# Reshaping a minibinder against a polymerase beta domain

A tyrosine on one of the target's helices stands out at this site, surrounded by other aromatic rings and by charges of both signs. The target is a polymerase beta domain protein from the Microgenomates group, and the binder is a helical minibinder of 89 residues.

Target: MRAVDKEEIKKRITENKDKLREFGVTKIGVFGSYVRNEQKKDSDIDLLVNFEEGKKTYRNFYNLAAFAEEVLGAEVDLLTPQSVSPYILPHIEKDIDYVQITN

Starting binder: MSFEEFEKFYAESGADPKKLKNILEKMADAVMRENEKRYKKLEAEFAKLYKEKAPKLHDFMLKAVEEAASLAAIFSLFRKIMNYLKELQ

A model of the two together, with the target as the first chain:
């Protein structure tokens, strides 16, 4: 079932914290069209993901993407802070809405 | 880059899907871990396997791996390719 807005995305992320923790995720931020309430029916969901030290691996990133798409019912665009250009990252972080996974 | 381009280059290549998936996964992991020394070693290994025998596939996949960590859209394409190769095993 496709998540239709930011609040549903955050709710489903919160409901799945234990599994996200298994992938080494420390927090996930919603940004892009969903955070601005400008999303269309076919919009990909933009997520910025922070990993615990040593957990940013291809396996965890791949499995997280697959899991997030299943849970959210939509294609996701996963980024990490390290993968985003330094010219773009501050703009993303200005409008981002985070869910903390670990303290 | 598109999945249709991948399909064309893959079909021309004769590449074993298990072997191709395995080396691409290692290369992508080296990129994700920011392990430049390991990536360069894997890149050389990848070239030995594919650059002469399947140059279009080689160049396409090398670009996709290098860009996957930088561009969300390329990561989605790369993941679709990796799933495709997995299903052929």
């Amino acid at each position: 079932m496709r998540a239709v807005d930011k609040e549903e995305i955050k709710k489903r992320i919160t409901e799945n914290k234990d599994k996200l923790r298994e992938f080494g995720v420390t927090k996930i931020g919603v940004f892009g069209s969903y955070v601005r309430n400008e999303q269309k029916k076919d919009s990909d969901i933009d997520l910025l993901v922070n990993f615990e030290e040593g957990k940013k691996t291809y396996r965890n990133f791949y499995n997280l993407a697959a899991f997030a798409e299943e849970v959210l019912g939509a294609e996701v665009d996963l980024l990490t802070p390290q993968s985003v250009s330094p010219y773009i990252l501050p703009h993303i972080e200005k409008d981002i809405d985070y869910v903390q996974i670990t303290n | 880059m598109s999945f249709e381009e991948f399909e064309k280059f893959y079909a021309e290549s004769g590449a074993d899907p298990k072997k191709l998936k395995n080396i691409l996964e290692k290369m992508a992991d080296a990129v994700m871990r920011e392990n430049e020394k390991r990536y360069k070693k894997l890149e050389a290994e990848f070239a030995k396997l594919y650059k002469e025998k399947a140059p279009k596939l080689h160049d396409f996949m090398l670009k996709a791996v290098e860009e996957a960590a930088s561009l969300a859209a390329i990561f989605s394409l790369f993941r679709k390719i990796m799933n495709y190769l997995k299903e052929l095993q």

All structures here are modelled, and every effect on binding is a computational judgement, not a measurement.

The binder begins with helices 2 and 5 against that tyrosine, the target's Y58, and its neighbours F61 and Y62. Every swap is made in the binder, and each variant is built on and compared with the incumbent, the best design so far.

## D29->E, R33->M, S76->E and R79->H

What do these swaps in helices 2 and 5 do together?

Prediction: The variant underperforms badly in silico, and no reliable complex emerges. In the starting binder, D29 hydrogen-bonds to the backbone of target Y58, R33 rests on T57, and R79 pairs with E69, while S76 has no steady partner. Histidine is shorter than arginine and mostly uncharged, so it may fail to hold E69, but no single swap can be blamed.

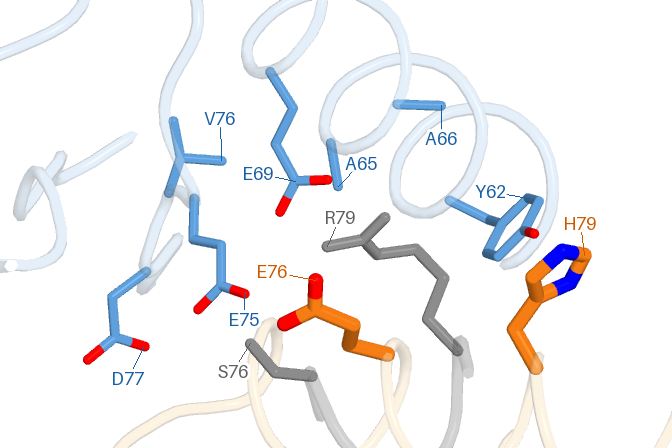
R79->H and S76->E near target Y62, A65, E69 and D77, with old side chains gray, new ones orange and target residues blue. In every panel, a dashed line is a polar contact in that particular model; the text follows the consensus of the predictions, so the two can differ.

## E25->D

What happens when an acid on helix 2 is shortened?

Prediction: The predicted effect is strongly negative, with no dependable binding pose. Binder E25 forms a salt bridge with target R59. Aspartate keeps the charge but is one carbon shorter, which suggests that reach matters here.

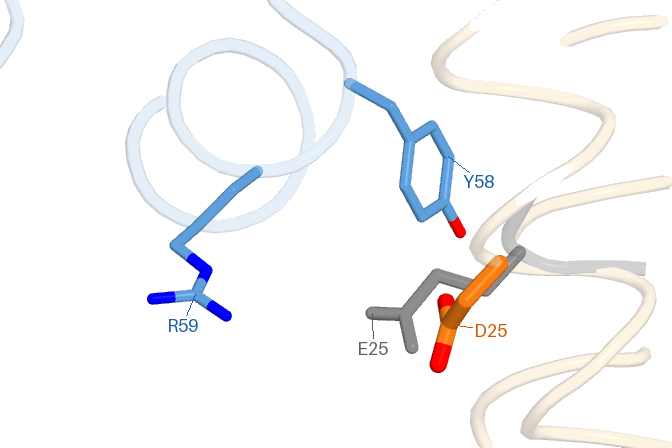
E25->D beside target Y58 and R59.

## S76->K

How does lysine fare in place of this helix 5 serine?

Prediction: It outperforms the starting design in silico and becomes the incumbent. The serine has no lasting contact, whereas lysine forms salt bridges with target D44, E75 and D77. A long, positive side chain appears to suit this acidic patch. Elsewhere, binder S70 meets target S83, and binder E25 loses its bridge to R59, so that pairing is not indispensable in every design.

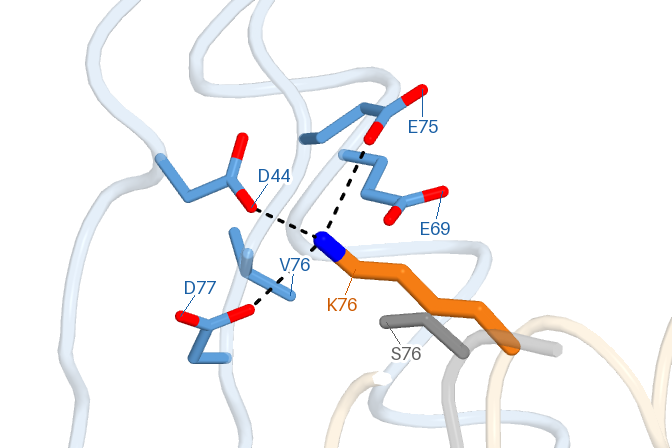
S76->K with target D44, E69, E75, V76 and D77.

## M32->F and E52->K

What comes of an aromatic ring on helix 2 and a charge reversal in a loop?

Prediction: The predicted effect is positive, and both swaps carry forward. Binder F32 keeps methionine's backbone hydrogen bond to target K56 and its packing on T57, Y58 and F61, while adding packing against K56 and T80. Position 52 has no steady contact either way, so the ring filling this space is the likelier cause, though it is not tested alone. Binder E25 also regains target R59, while binder E34 releases K56.

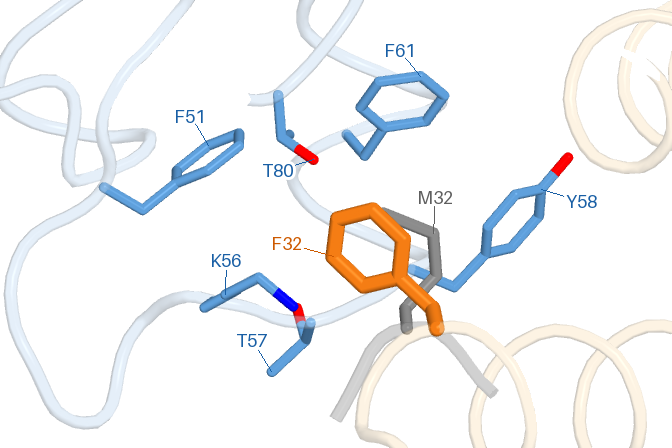
M32->F among target F51, K56, T57, Y58, F61 and T80.

## A72->Q and N83->I

How does helix 5 respond to a larger residue at 72 and a nonpolar one at 83?

Prediction: The pair falls far behind the incumbent in silico. Binder A72 only grazes target L79 and S83, whereas glutamine lies against L79 and hydrogen-bonds to D77. Binder I83 still touches target Y62 but cannot make asparagine's hydrogen bond to it. That loss or crowding at 72 could be responsible.

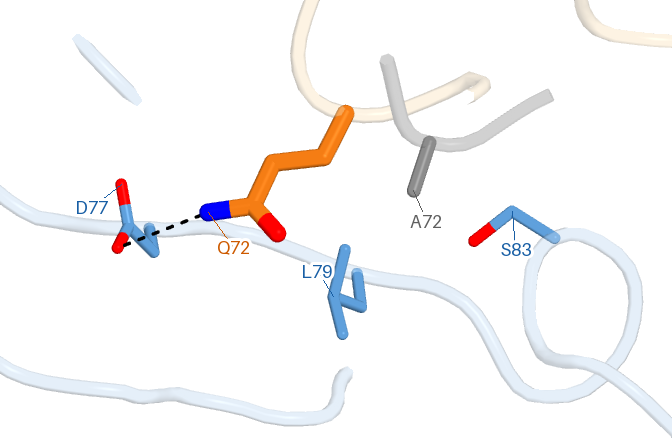
A72->Q near target D77, L79 and S83.

## N83->D

What does an acid do in place of this helix 5 amide?

Prediction: The variant underperforms in silico. Like asparagine, aspartate hydrogen-bonds to target Y62 and packs against it, so the contacts do not explain the decline. One possibility is the cost of partly burying a charge beside the ring.

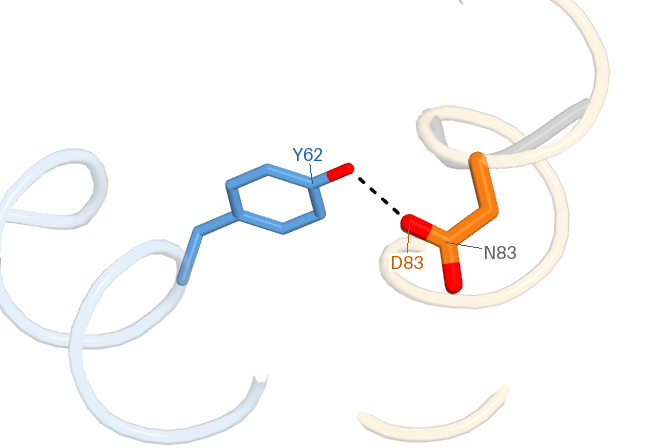
N83->D beside target Y62.

## D16->S and K19->N

What follows from removing charges in a loop and on helix 2?

Prediction: The predicted effect is positive, making this the new incumbent. Neither position holds a contact with the target before or after, so the interface offers no explanation.

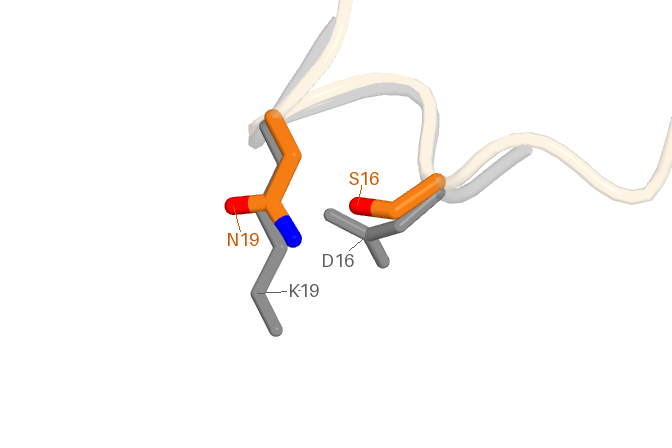
D16->S and K19->N, with no target residue close enough to draw.

## A15->V and S70->D

How do these two loop swaps fare?

Prediction: The variant is about level in silico, and the incumbent stays. Neither position engages the target steadily in either form. Binder F78 comes to rest on target Y58, with no evident benefit.

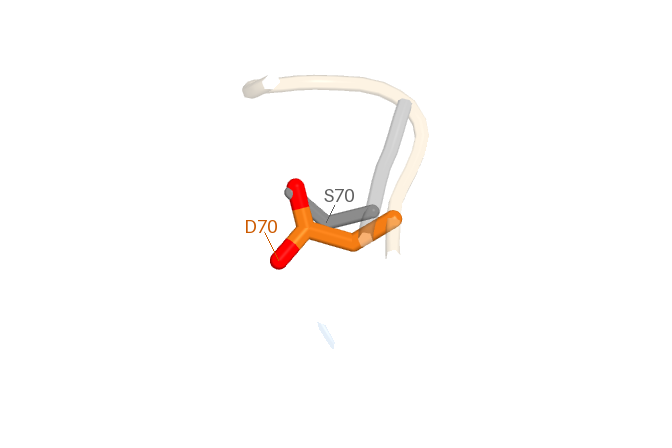
S70->D, with no target residue close enough to draw.

## K8->E

What does reversing a charge on helix 1 do?

Prediction: The predicted effect is neutral, and the swap is not kept. Neither lysine nor glutamate has a steady target partner here, which probably explains the indifference.

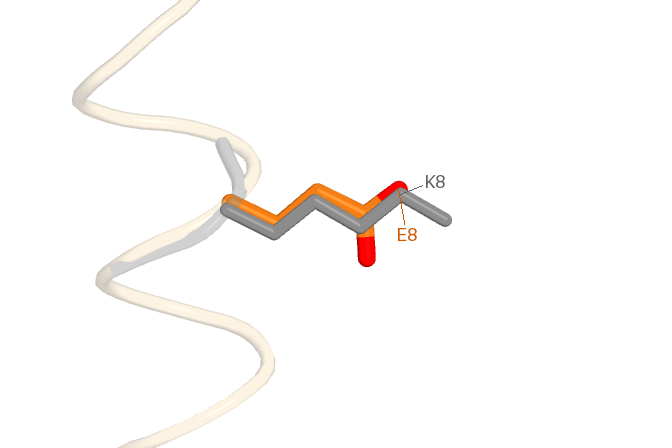
K8->E, with no target residue close enough to draw.

## K21->Y, E43->R, A73->V and F75->I

What is the joint effect of these swaps across helices 2, 3 and 5?

Prediction: Together they outperform the incumbent in silico, and all four are kept. Binder I75 retains phenylalanine's packing on target Y58 and F61 but no longer touches S83. Binder Y21 brushes target Y62, while positions 43 and 73 stay uninvolved. Nearby, binder A72 settles on target S83, K76 gains a bridge to D77, and R79 lies against F61. The smaller isoleucine may let helix 5 seat better, but the credit belongs to the group.

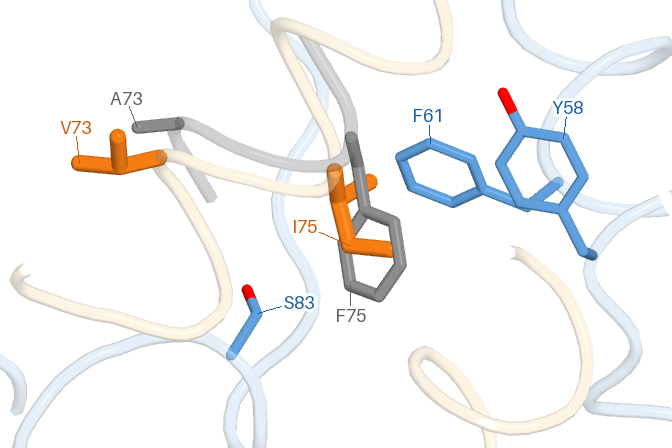
F75->I and A73->V with target Y58, F61 and S83.

## A28->I, I75->V, K76->L and R79->E

What happens with more bulk on helix 2, less at 75, and two positive charges gone from helix 5?

Prediction: The predicted effect is sharply negative. The binder shifts its pose, with I28 and V75 still on target Y58. L76 gives up lysine's bridge to target D77 and lies against Y62, A65 and A66. E79 trades arginine's partner, target E69, for R59, while binder E25 and D29 lose their holds on R59 and Y58. Removing the charges that match the target's acids plausibly drives the shift, although the swaps are not separated.

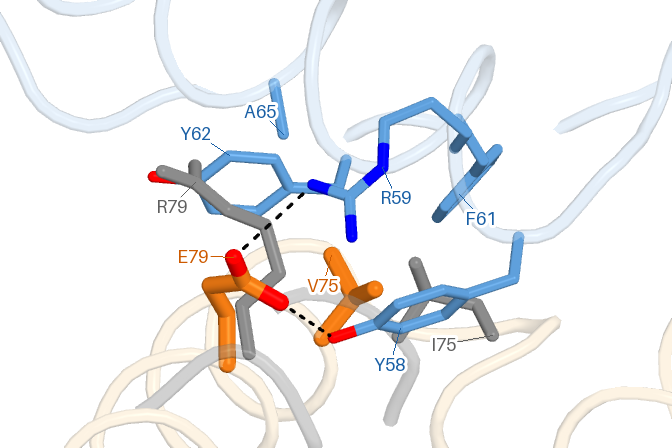
R79->E and I75->V near target Y58, R59, F61, Y62 and A65, with the old binder laid onto the new pose.

## K76->S and N83->F

How does helix 5 fare with its original serine and a new aromatic ring?

Prediction: This variant underperforms by a wide margin in silico. Serine loses lysine's salt bridge to target D77. Binder F83 only skims target Y62, where asparagine both packs and hydrogen-bonds. Either lost polar link could account for the result.

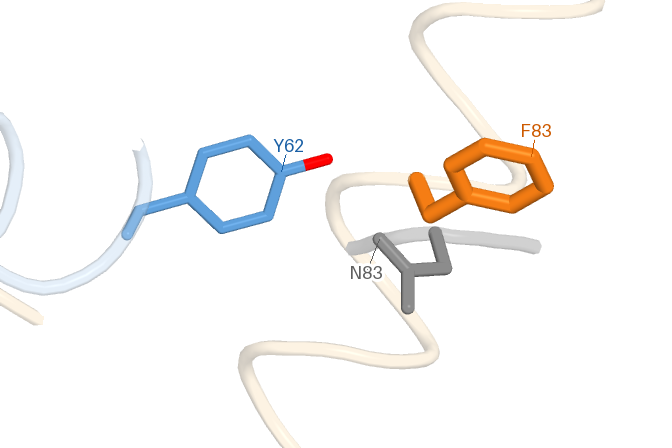
N83->F beside target Y62.

## F32->Q, L71->Y, K76->E and N83->D

What do these swaps along helices 2 and 5 add up to?

Prediction: The predicted effect is heavily negative, and the model finds no trustworthy pose. In the incumbent, F32 nestles against target Y58 and F61, L71 touches S83, K76 pairs with D77, and N83 bonds to Y62. Glutamate at 76 would be expected to repel D77, and N83->D has already underperformed alone, so several causes are plausible.

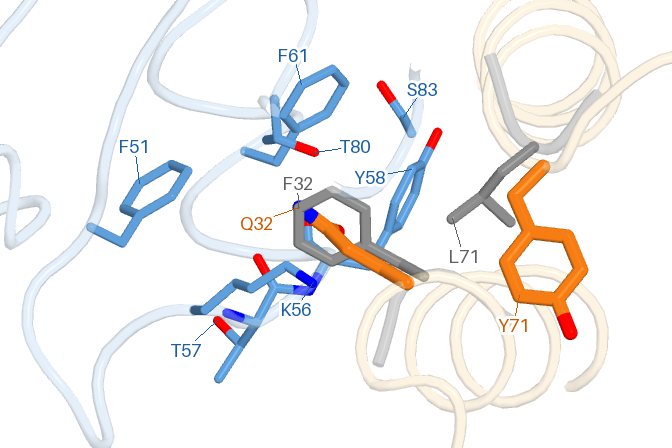
F32->Q and L71->Y near target Y58, F61, T80 and S83, with the variant laid onto the earlier design's pose.

## E34->G, L71->D, I75->F and N83->K

What results from a loop glycine combined with three swaps on helix 5?

Prediction: In silico, the variant trails the incumbent by a long way. Binder G34 loses a faint contact with target Q82, and D71 leaves S83. The restored F75 packs on target F61 but not Y58, and K83 hardly reaches Y62. Binder F32 also slips off target K56 and T80, and A72 loses a backbone hydrogen bond to S83. A new bridge from binder K76 to target D44 apparently cannot offset this broad loosening.

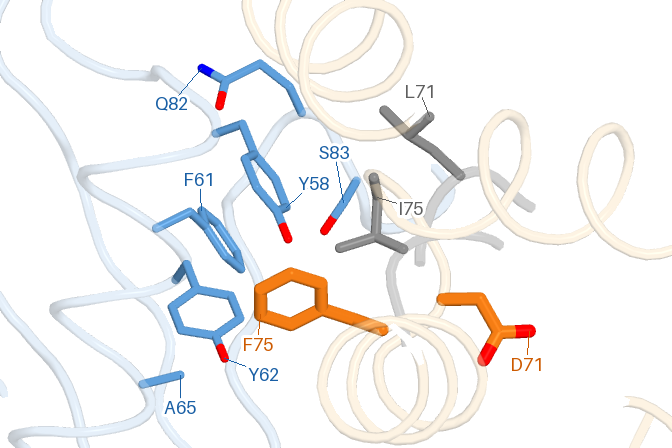
I75->F and L71->D with target Y58, F61, Y62, A65, Q82 and S83.

## F32->Q and S70->L

How does a polar residue on helix 2 combine with a nonpolar one in a loop?

Prediction: The predicted effect is strongly negative, with no convincing complex. Binder S70 only brushes target S83, whereas F32 is wedged among K56, T57, Y58, F61 and T80. Glutamine seems a poor substitute for a ring among these aromatics. Both variants carrying it lack a reliable pose, though neither isolates it.

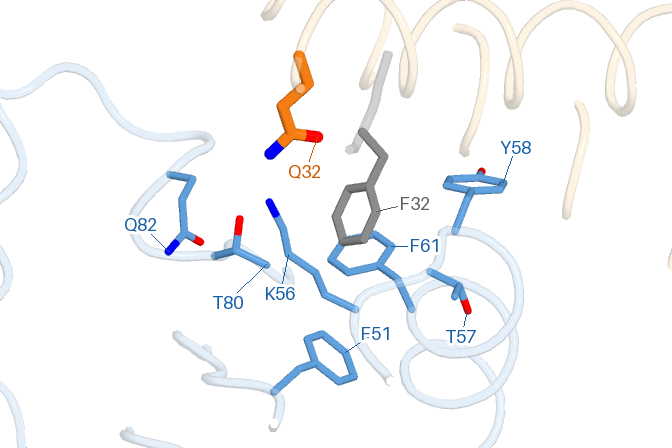
F32->Q among target F51, K56, T57, Y58, F61 and T80, with the variant laid onto the earlier design's pose.

## E25->K

What does a charge reversal at this helix 2 position do?

Prediction: It underperforms severely in silico, and no pose can be trusted. Lysine would put a positive charge opposite target R59, glutamate's salt-bridge partner. Taken with E25->D, this suggests that both length and charge matter.

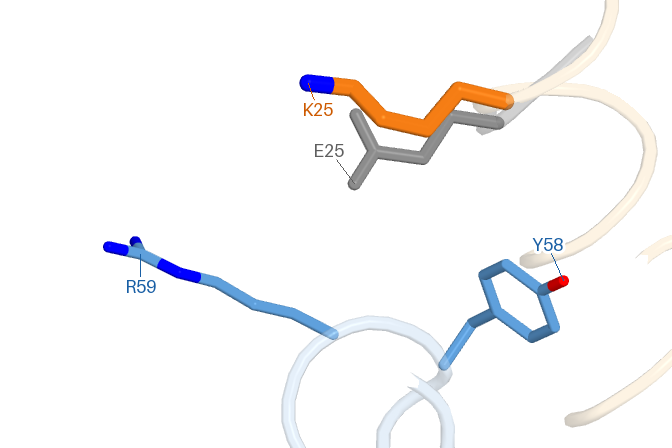
E25->K beside target Y58 and R59.

## E34->R

How does arginine fare in the loop after helix 2?

Prediction: The predicted effect is negative and large. Glutamate only grazes target Q82, whereas arginine hydrogen-bonds to its backbone. At the same time, binder R79 loses a backbone hydrogen bond to target Y58, and binder M82 leaves that ring. The new bond at the edge may come at the expense of the central fit.

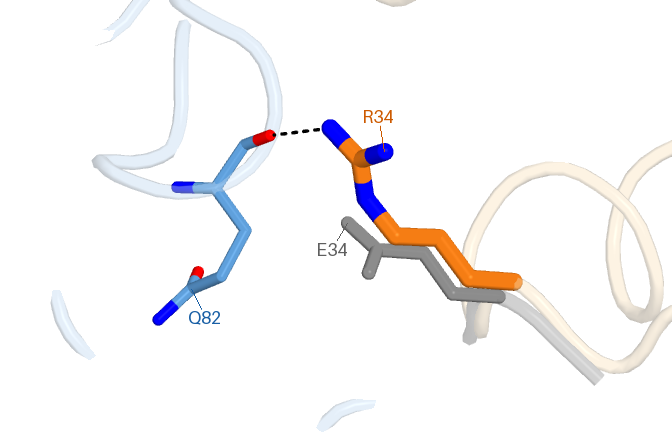
E34->R beside target Q82.

## I75->V and M82->I

What happens when two nonpolar residues on helix 5 are shortened?

Prediction: The variant greatly underperforms the incumbent in silico. Binder V75 keeps target F61 and I82 keeps Y62, but both lose Y58. Binder K86 gains a contact with target Y62, apparently too little to compensate. The shorter side chains probably leave Y58 poorly covered.

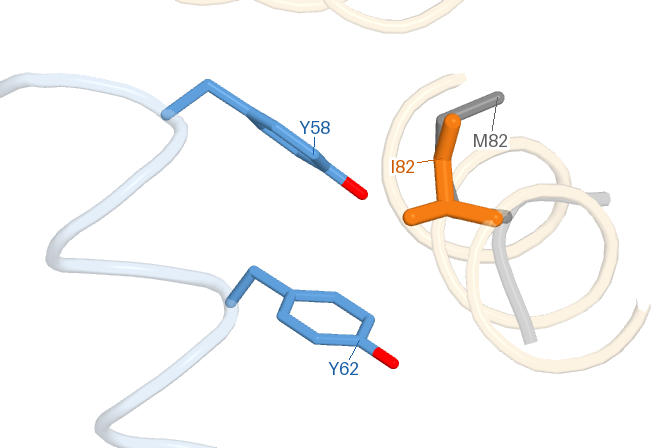
M82->I with target Y58 and Y62.

## What this target wants from a binder

The best design carries D16->S, K19->N, K21->Y, M32->F, E43->R, E52->K, A73->V, F75->I and S76->K. It far outperforms the starting binder in silico, and its predicted interface is confident.

Final binder: MSFEEFEKFYAESGASPKNLYNILEKMADAVFRENEKRYKKLRAEFAKLYKKKAPKLHDFMLKAVEEAASLAVIIKLFRKIMNYLKELQ

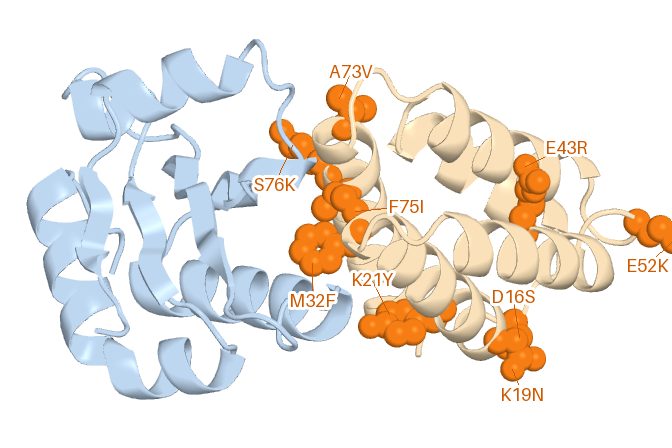
The whole final complex, with the target pale blue, the binder pale orange and side chains that differ from the start as orange spheres.

The predictions favor close nonpolar packing around target Y58, F61 and Y62. The binder supplies it with a ring at 32, isoleucine at 75, a long methionine at 82 and a small alanine at 28, while L71 and A72 sit against target S83.

Around this core, the predictions favor matched polar partners: binder E25 for target R59, K76 for D77, and R79 for E69. Binder D29 bonds to the backbone of target Y58, and at binder position 83 a neutral amide suits Y62 better than an acid does.

On the same computed evidence, avoid shortening or reversing the binder's E25, or placing arginine at 34. Results from combined swaps also argue, less directly, against glutamine at 32, removing the positive charges at 76 and 79, and shortening the side chains that cover target Y58.